Side-chain requirements of a nanobody against a helical face of FlgN

A helical surface that mixes exposed hydrocarbon with charged side chains poses a chemical problem: a binder must cover the nonpolar part while leaving each nearby charge either hydrated or paired. The site examined here, on the flagellar protein FlgN from a Clostridiaceae bacterium, was such a surface. All structures were computed, and every statement about binding came from a prediction of the interface rather than from a measurement.

Target sequence: MPGDLLAEKLIKALQYEYRTYLEILKIAEKKTDALVKNDAVEVSKITEEEKVMAEQTVKLNQVREQILRSLAEAYDQDYKTLTIEKLKQIVEEPYKNQLGDLQKKMSDLLGKLKTRNGINQKLIENAIRYLDFNIQLLAGPEPAAPTYSKSGTEVSGSSKRSLLDVRY

Starting nanobody: QLQLVESGGGLVQAGGSLRLSCTASGFPYNMGWFRQGPGKEREFVASIAVITDSTYYADSVKGRFTISRDNAKNTLYLQMNSLKSEDTAVYYCAASRWVHPTLRDKVDYWGKGTRVTVSS

Here is the predicted structure of the unmutated complex.
Amino acid sequence: MPGDLLAEKLIKALQYEYRTYLEILKIAEKKTDALVKNDAVEVSKITEEEKVMAEQTVKLNQVREQILRSLAEAYDQDYKTLTIEKLKQIVEEPYKNQLGDLQKKMSDLLGKLKTRNGINQKLIENAIRYLDFNIQLLAGPEPAAPTYSKSGTEVSGSSKRSLLDVRY
Amino acid sequence: QLQLVESGGGLVQAGGSLRLSCTASGFPYNMGWFRQGPGKEREFVASIAVITDSTYYADSVKGRFTISRDNAKNTLYLQMNSLKSEDTAVYYCAASRWVHPTLRDKVDYWGKGTRVTVSS
């Protein structure tokens, strides 16, 4: 009885985590579209949504870990070594099958999210490189005159260097 | 967009019972009930944390009302027993997409409400 109730709560927690990551994937896909369009305002808005969803995943992980501690106690298992694979060997149907299904679905989803986040990261890096080229083109090559360095940077009226350095 | 649809309101005699239902179209982490009586502000009635099934009640309804949830149907219930005339109100289903803060502190989604009238 207590073990069955705890298994049911774990399934529910994993279902909510799965659905939260589904939403995060949708947000990450919208971010790709905004990055492709160079819509900086939309990217900023989506980044705030991502932050809020990340905070939610932290809280859900904490709820799941509390349930796992209780499961470890109920089944006389060491919490620190308890895995979903081990739980699948201990719990009865229908929970064994439900855990297996959720484990597979979660693994697939997290793989898709890793891929999508990788795409978004590359798009951001390319946008930064493009901005650096345009700043260098507009500012011009820096002559040897004293300015801020790089340990400092410098600006002068000579032929080679930019009128200013705006990187902060 | 999470949508909440209430049902089960109506006219009931004092001392009687009524059960309200609320079906959610999404996956809220906290669900509950608020009510607004004539000329009063909307007040908290009860809530449930969806994952843990932890329940919370306003003092005015403790022992008379029971909040519960059917996880498979994504449906929230409020069993109201020993109804009093002061329980007359529009009852609103409420939900939050966040584990914290609790529903008493933050509501993200409201239902349209269902009217409960308790006659003497």
């Amino acid at each position: 009885m207590p073990g069955d109730l705890l298994a049911e709560k774990l399934i529910k927690a994993l279902q909510y985590e799965y659905r939260t990551y589904l939403e995060i994937l949708k947000i990450a896909e919208k971010k790709t579209d905004a990055l492709v369009k160079n819509d900086a305002v939309e990217v900023s808005k989506i980044t705030e949504e991502e932050k809020v969803m990340a905070e939610q995943t932290v809280k859900l992980n904490q709820v799941r870990e509390q349930i796992l501690r209780s499961l470890a106690e109920a089944y006389d298992q060491d919490y620190k070594t308890l895995t979903i694979e081990k739980l699948k060997q201990i719990v009865e149907e229908p929970y064994k099958n439900q855990l297996g299904d959720l484990q597979k679905k979660m693994s697939d989803l997290l793989g898709k999210l890793k891929t999508r986040n990788g795409i978004n990261q590359k798009l951001i890096e390319n946008a930064i490189r493009y901005l650096d080229f345009n700043i260098q083109l507009l500012a011009g090559p820096e002559p040897a005159a004293p300015t801020y360095s790089k340990s400092g940077t410098e600006v002068s009226g000579s032929s080679k260097r930019s009128l200013l350095d705006v990187r902060y | 967009q999470l949508q909440l649809v209430e049902s089960g309101g109506g006219l009931v005699q004092a001392g009687g019972s009524l059960r309200l239902s609320c079906t959610a179209s999404g996956f809220p982490y906290n669900m509950g009930w608020f009510r607004q009586g004539p000329g009063k502000e909307r007040e908290f009635v009860a809530s449930i944390a969806v994952i843990t099934d932890s329940t919370y009640y306003a003092d005015s309804v403790k022992g008379r009302f029971t909040i519960s949830r059917d996880n498979a149907k994504n449906t929230l219930y409020l069993q109201m027993n020993s109804l009093k005339s002061e329980d007359t109100a529009v009852y609103y289903c409420a939900a939050s997409r966040w584990v914290h803060p609790t529903l008493r502190d933050k509501v993200d989604y409201w239902g349209k409400g269902t009217r409960v009238t308790v006659s003497s």

Residues were numbered sequentially along each chain, without an antibody numbering scheme. Each candidate was made from and compared with the running best, initially the starting nanobody.

The first candidate carried F27L, at a binder phenylalanine that lay against target Tyr16 and Arg19. Computed binding went down, and the nanobody could not be placed with confidence. Leucine is hydrophobic but has no flat ring, which suggested that these target residues favored an aromatic partner.

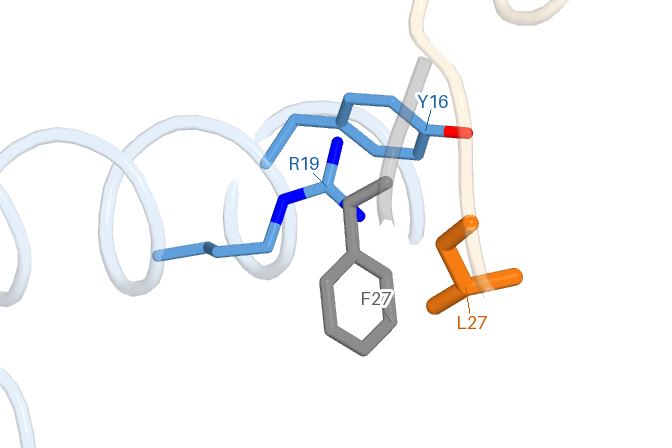
F27L beside target Tyr16 and Arg19, with the old side chain gray, the new one orange and target residues blue. Throughout, dashed lines are the polar contacts of just the one model drawn; the text counts only contacts that most of the models share.

D53K reversed the charge of binder Asp53, which formed a salt bridge with target Lys12. The substitution was predicted to be deleterious. No reliable pose emerged, but replacing an ion pair with two neighboring positive charges was a likely cause.

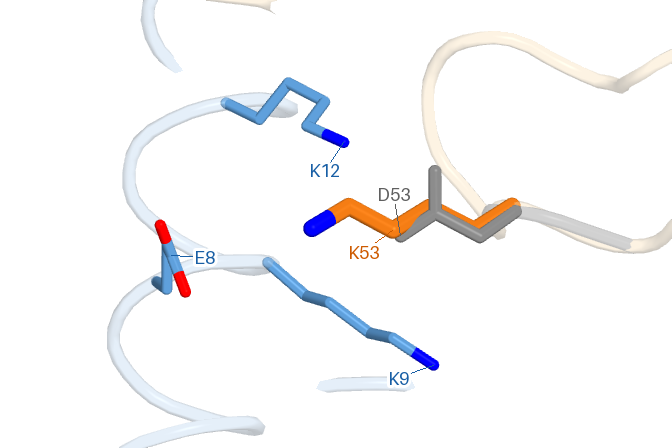
D53K laid onto the earlier pose, near target Glu8, Lys9 and Lys12.

V50S and R97H came together. Binder Val50 touched target Tyr16 and made a backbone hydrogen bond to Lys12, while binder Arg97 had a salt bridge with target Glu23 and a backbone hydrogen bond to Gln56. Predicted affinity fell, leaving the geometry uncertain. Loss of either nonpolar contact or charge pairing could have been responsible.

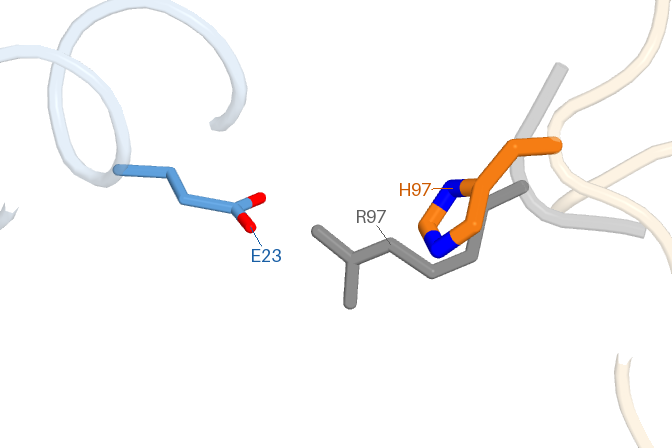
R97H laid onto the earlier pose, with target Glu23.

The next candidate combined P28F and I51D. Binder Pro28 made a backbone hydrogen bond to target Tyr16, and binder Ile51 rested against target Ala13, Tyr16 and Val63. Predicted binding was reduced, and the new contacts could not be assigned. Burying a carboxylate in a nonpolar patch was probably costly, although removing proline may also have loosened its loop.

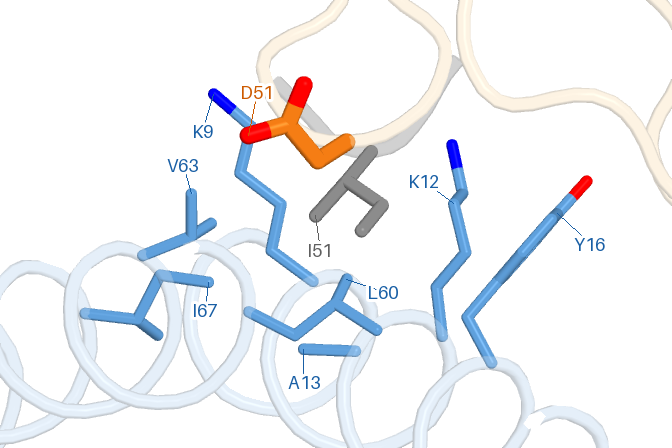
I51D laid onto the earlier pose, among target residues including Ala13, Tyr16 and Val63.

T52R replaced binder Thr52, which was linked to target Lys9 by a backbone hydrogen bond. Computed binding dropped, with no dependable model of the complex. A backbone contact did not readily explain this, though a long cation may have been unwelcome near target Lys9 and Lys12.

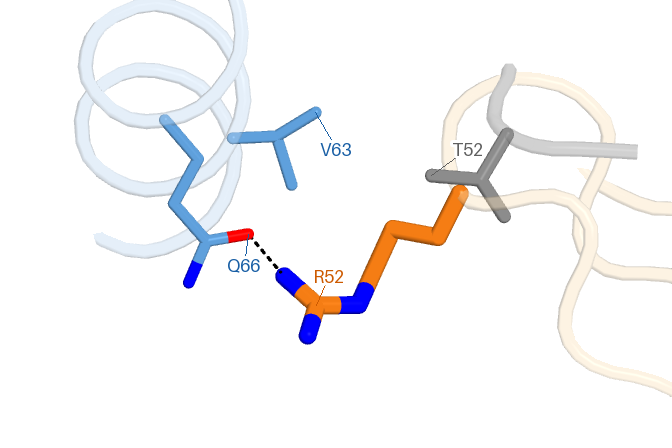
T52R with target Val63 and Gln66.

Y29F removed the hydroxyl from binder Tyr29, a residue that touched target Tyr16, Gln56 and Leu60 and hydrogen-bonded to Thr20. Predicted affinity fell, and the pose became uncertain. The hydroxyl thus seemed useful in the starting nanobody, perhaps through its bond to Thr20.

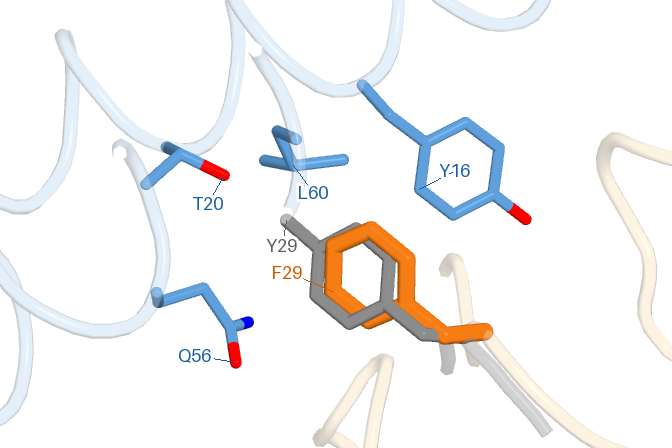
Y29F among target Tyr16, Thr20, Gln56 and Leu60.

P28W was paired with V99H. Binder Pro28 had its backbone bond to target Tyr16, while binder Val99 made one to target Gln56 and lay against Lys59 and Leu60. The pair was predicted to be deleterious and gave no trustworthy arrangement. Tryptophan may have distorted one loop, or polar histidine may have fitted poorly against hydrocarbon in the other.

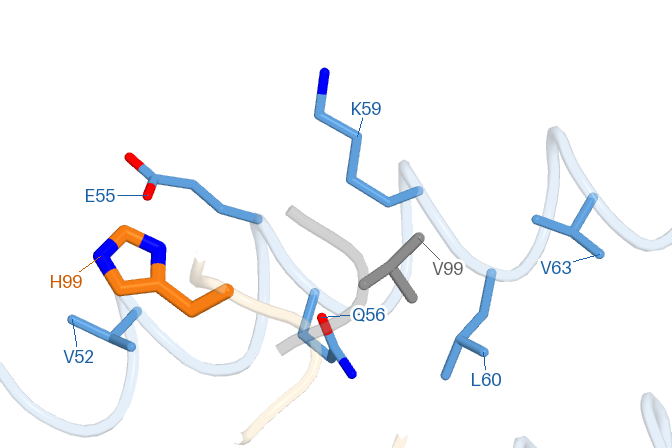
V99H laid onto the earlier pose, near target residues including Gln56, Lys59 and Leu60.

I51W enlarged the binder side chain that met target Ala13, Tyr16 and Val63. Computed binding went down, and the interface could not be modelled reliably. Together with the earlier aspartate variant, this suggested that the position needed moderate size as well as nonpolar character.

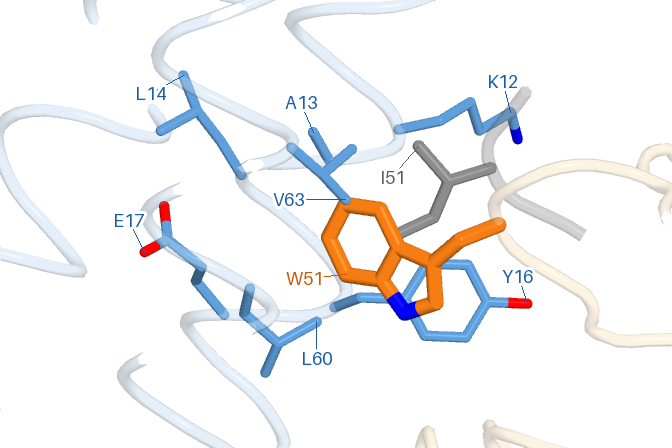
I51W among target residues including Ala13, Tyr16, Leu60 and Val63.

F27D and V50W altered two binder residues that touched target Tyr16; Phe27 also met target Arg19, and Val50 had its backbone bond to target Lys12. Predicted binding was reduced, without a credible pose. Loss of the ring at position 27 would agree with F27L, but crowding at position 50 was also possible.

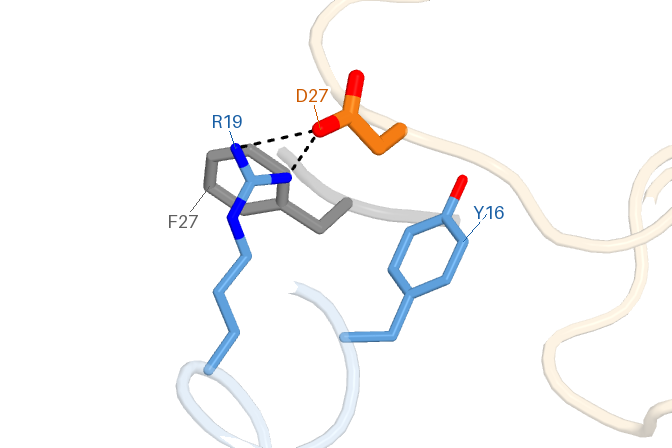
F27D beside target Tyr16 and Arg19.

H100E changed a binder histidine that only grazed target Lys59. Predicted affinity rose sharply, and this candidate became the running best. Glu100 lay against Lys59 and formed a salt bridge with it, so the gain probably came from giving that lysine a complementary charge. Elsewhere, binder Ile51 exchanged contact with target Val63 for Lys12, and binder Tyr29 lost its hydrogen bond to target Thr20.

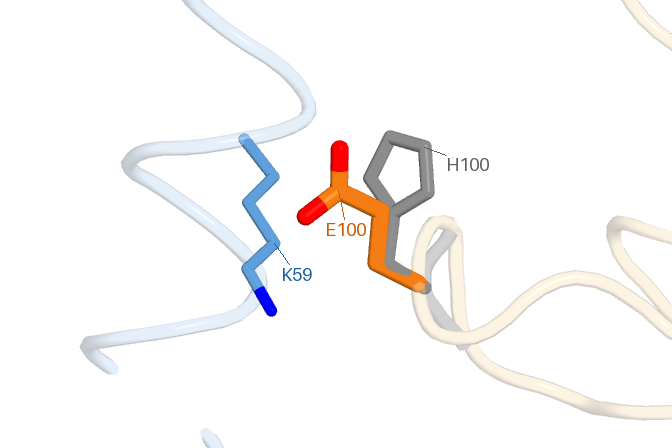
H100E with target Lys59.

On this background, V99L lengthened binder Val99, which touched target Lys59 and Leu60 and made a backbone hydrogen bond to Gln56. Computed binding went down. Leucine kept both packing contacts, but the backbone bonds from binder positions 97 and 99 to Gln56 disappeared. Binder Ile51 also left target Lys12, while binder Tyr29 regained its bond to target Thr20. The longer side chain plausibly displaced the loop backbone from the helix.

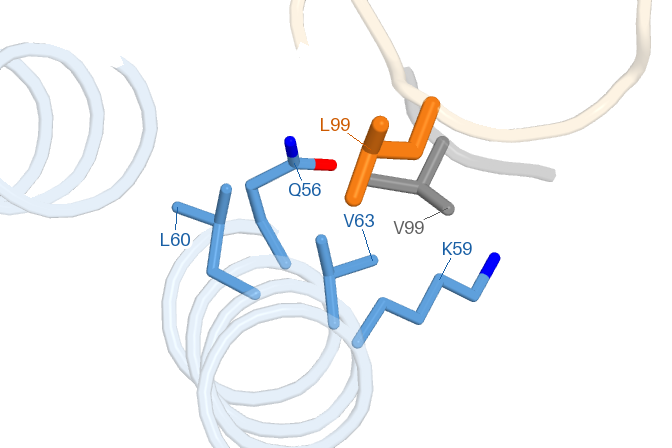
V99L with target Gln56, Lys59, Leu60 and Val63.

R97H was then made alone, replacing the binder arginine that paired with target Glu23 and had a backbone bond to Gln56. It was predicted to be deleterious. Histidine retained the backbone bond but lost the salt bridge, presumably because it is shorter and mostly uncharged. The same loss may have contributed when it accompanied V50S.

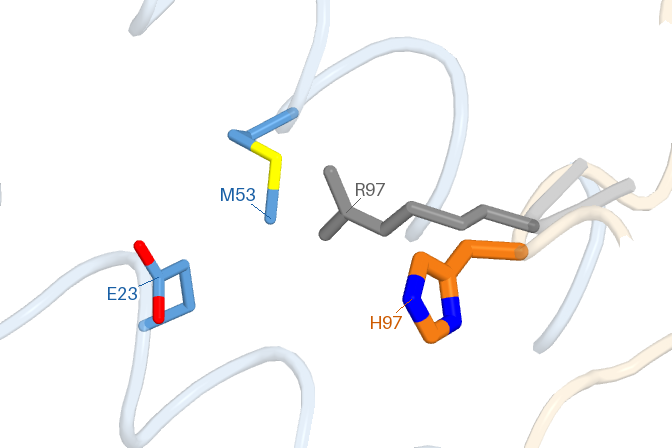
R97H with target Glu23 and Met53.

Y29T shortened binder Tyr29, whose only steady contact in the running best was target Leu60. Predicted binding was improved, and the substitution was carried forward with H100E. Thr29 touched target Tyr16 instead, and binder Ile51 shifted from target Lys12 back to Val63. The compact side chain may have let the loops settle more comfortably, although the contacts gave no clear explanation. Unlike phenylalanine, threonine retained a hydroxyl, but no hydrogen bond to the target was seen for it, and the two were tried on different backgrounds.

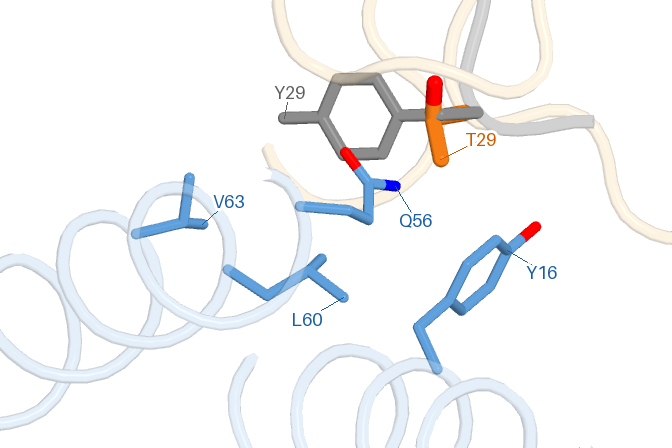
Y29T among target Tyr16, Gln56, Leu60 and Val63.

F27W and A49F were introduced together. Binder Phe27 lay against target Tyr16 and Arg19, whereas binder Ala49 had no consistent contact with the target. Computed binding went up, and both substitutions joined the running best. Trp27 kept the same partners, and Phe49 reached target Val63. A broader ring, a new hydrophobic contact or both could have accounted for the gain, since neither substitution was tried alone.

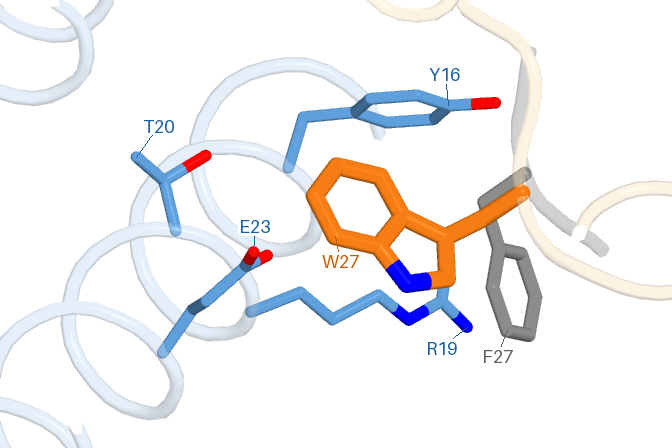
F27W with target Tyr16, Arg19, Thr20 and Glu23.

W27S and W98I replaced two binder tryptophans, the first touching target Tyr16 and Arg19 and the second target Val52, Met53 and Gln56. Predicted affinity fell steeply, and no convincing pose remained. The smaller side chains probably left two separate patches poorly covered, but their individual effects could not be distinguished.

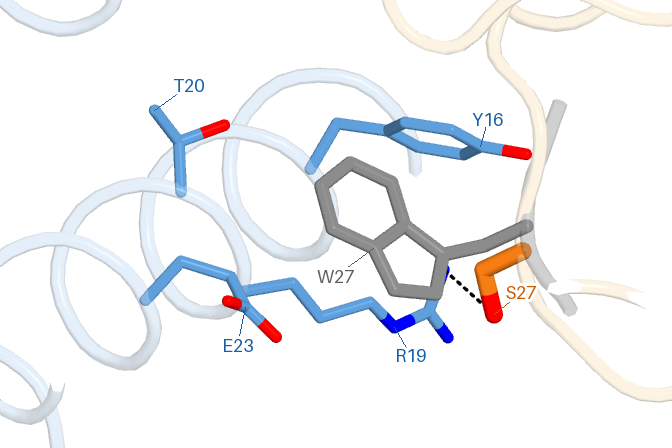
W27S with target Tyr16, Arg19, Thr20 and Glu23.

The best design overall therefore carried F27W, Y29T, A49F and H100E. Its predicted binding was greatly improved over the start, and its interface was modelled with confidence.

Final nanobody: QLQLVESGGGLVQAGGSLRLSCTASGWPTNMGWFRQGPGKEREFVASIFVITDSTYYADSVKGRFTISRDNAKNTLYLQMNSLKSEDTAVYYCAASRWVEPTLRDKVDYWGKGTRVTVSS

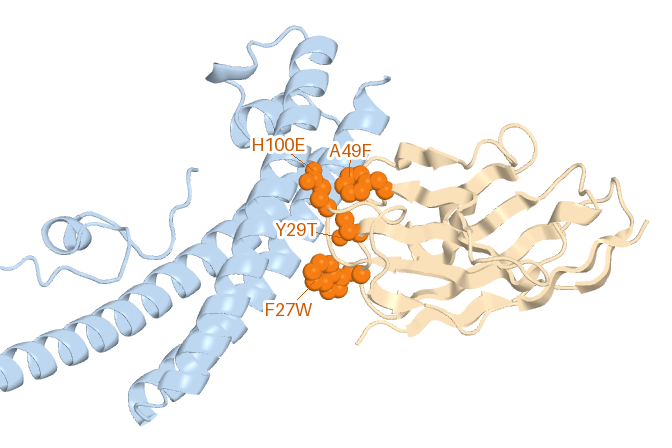
The final complex, with the target pale blue, the binder pale orange and the side chains changed by F27W, Y29T, A49F and H100E as orange spheres.

Taken together, the predictions favored a binder that answered the charges of this site with opposite ones. The clearest gain came from glutamate at binder position 100, facing target Lys59. Single substitutions also supported keeping binder Asp53 opposite target Lys12 and binder Arg97 opposite target Glu23.

For packing, they favored an aromatic ring at binder position 27, against target Tyr16 and Arg19, and moderately sized, branched side chains at binder Ile51 and Val99, against target Ala13 and Leu60 respectively. Threonine was preferred to tyrosine at binder position 29 with Glu100 present. Binder Trp98 covered target Val52 and Met53, and binder Phe49 met target Val63, although their separate contributions were not established. Backbone hydrogen bonds from binder positions 28, 50, 52, 97 and 99 completed the interface. In the binder, the predictions argued against losing the ring at 27, adding bulk at 51 or 99, placing positive charge at 52 or 53, and giving up the long cation at 97.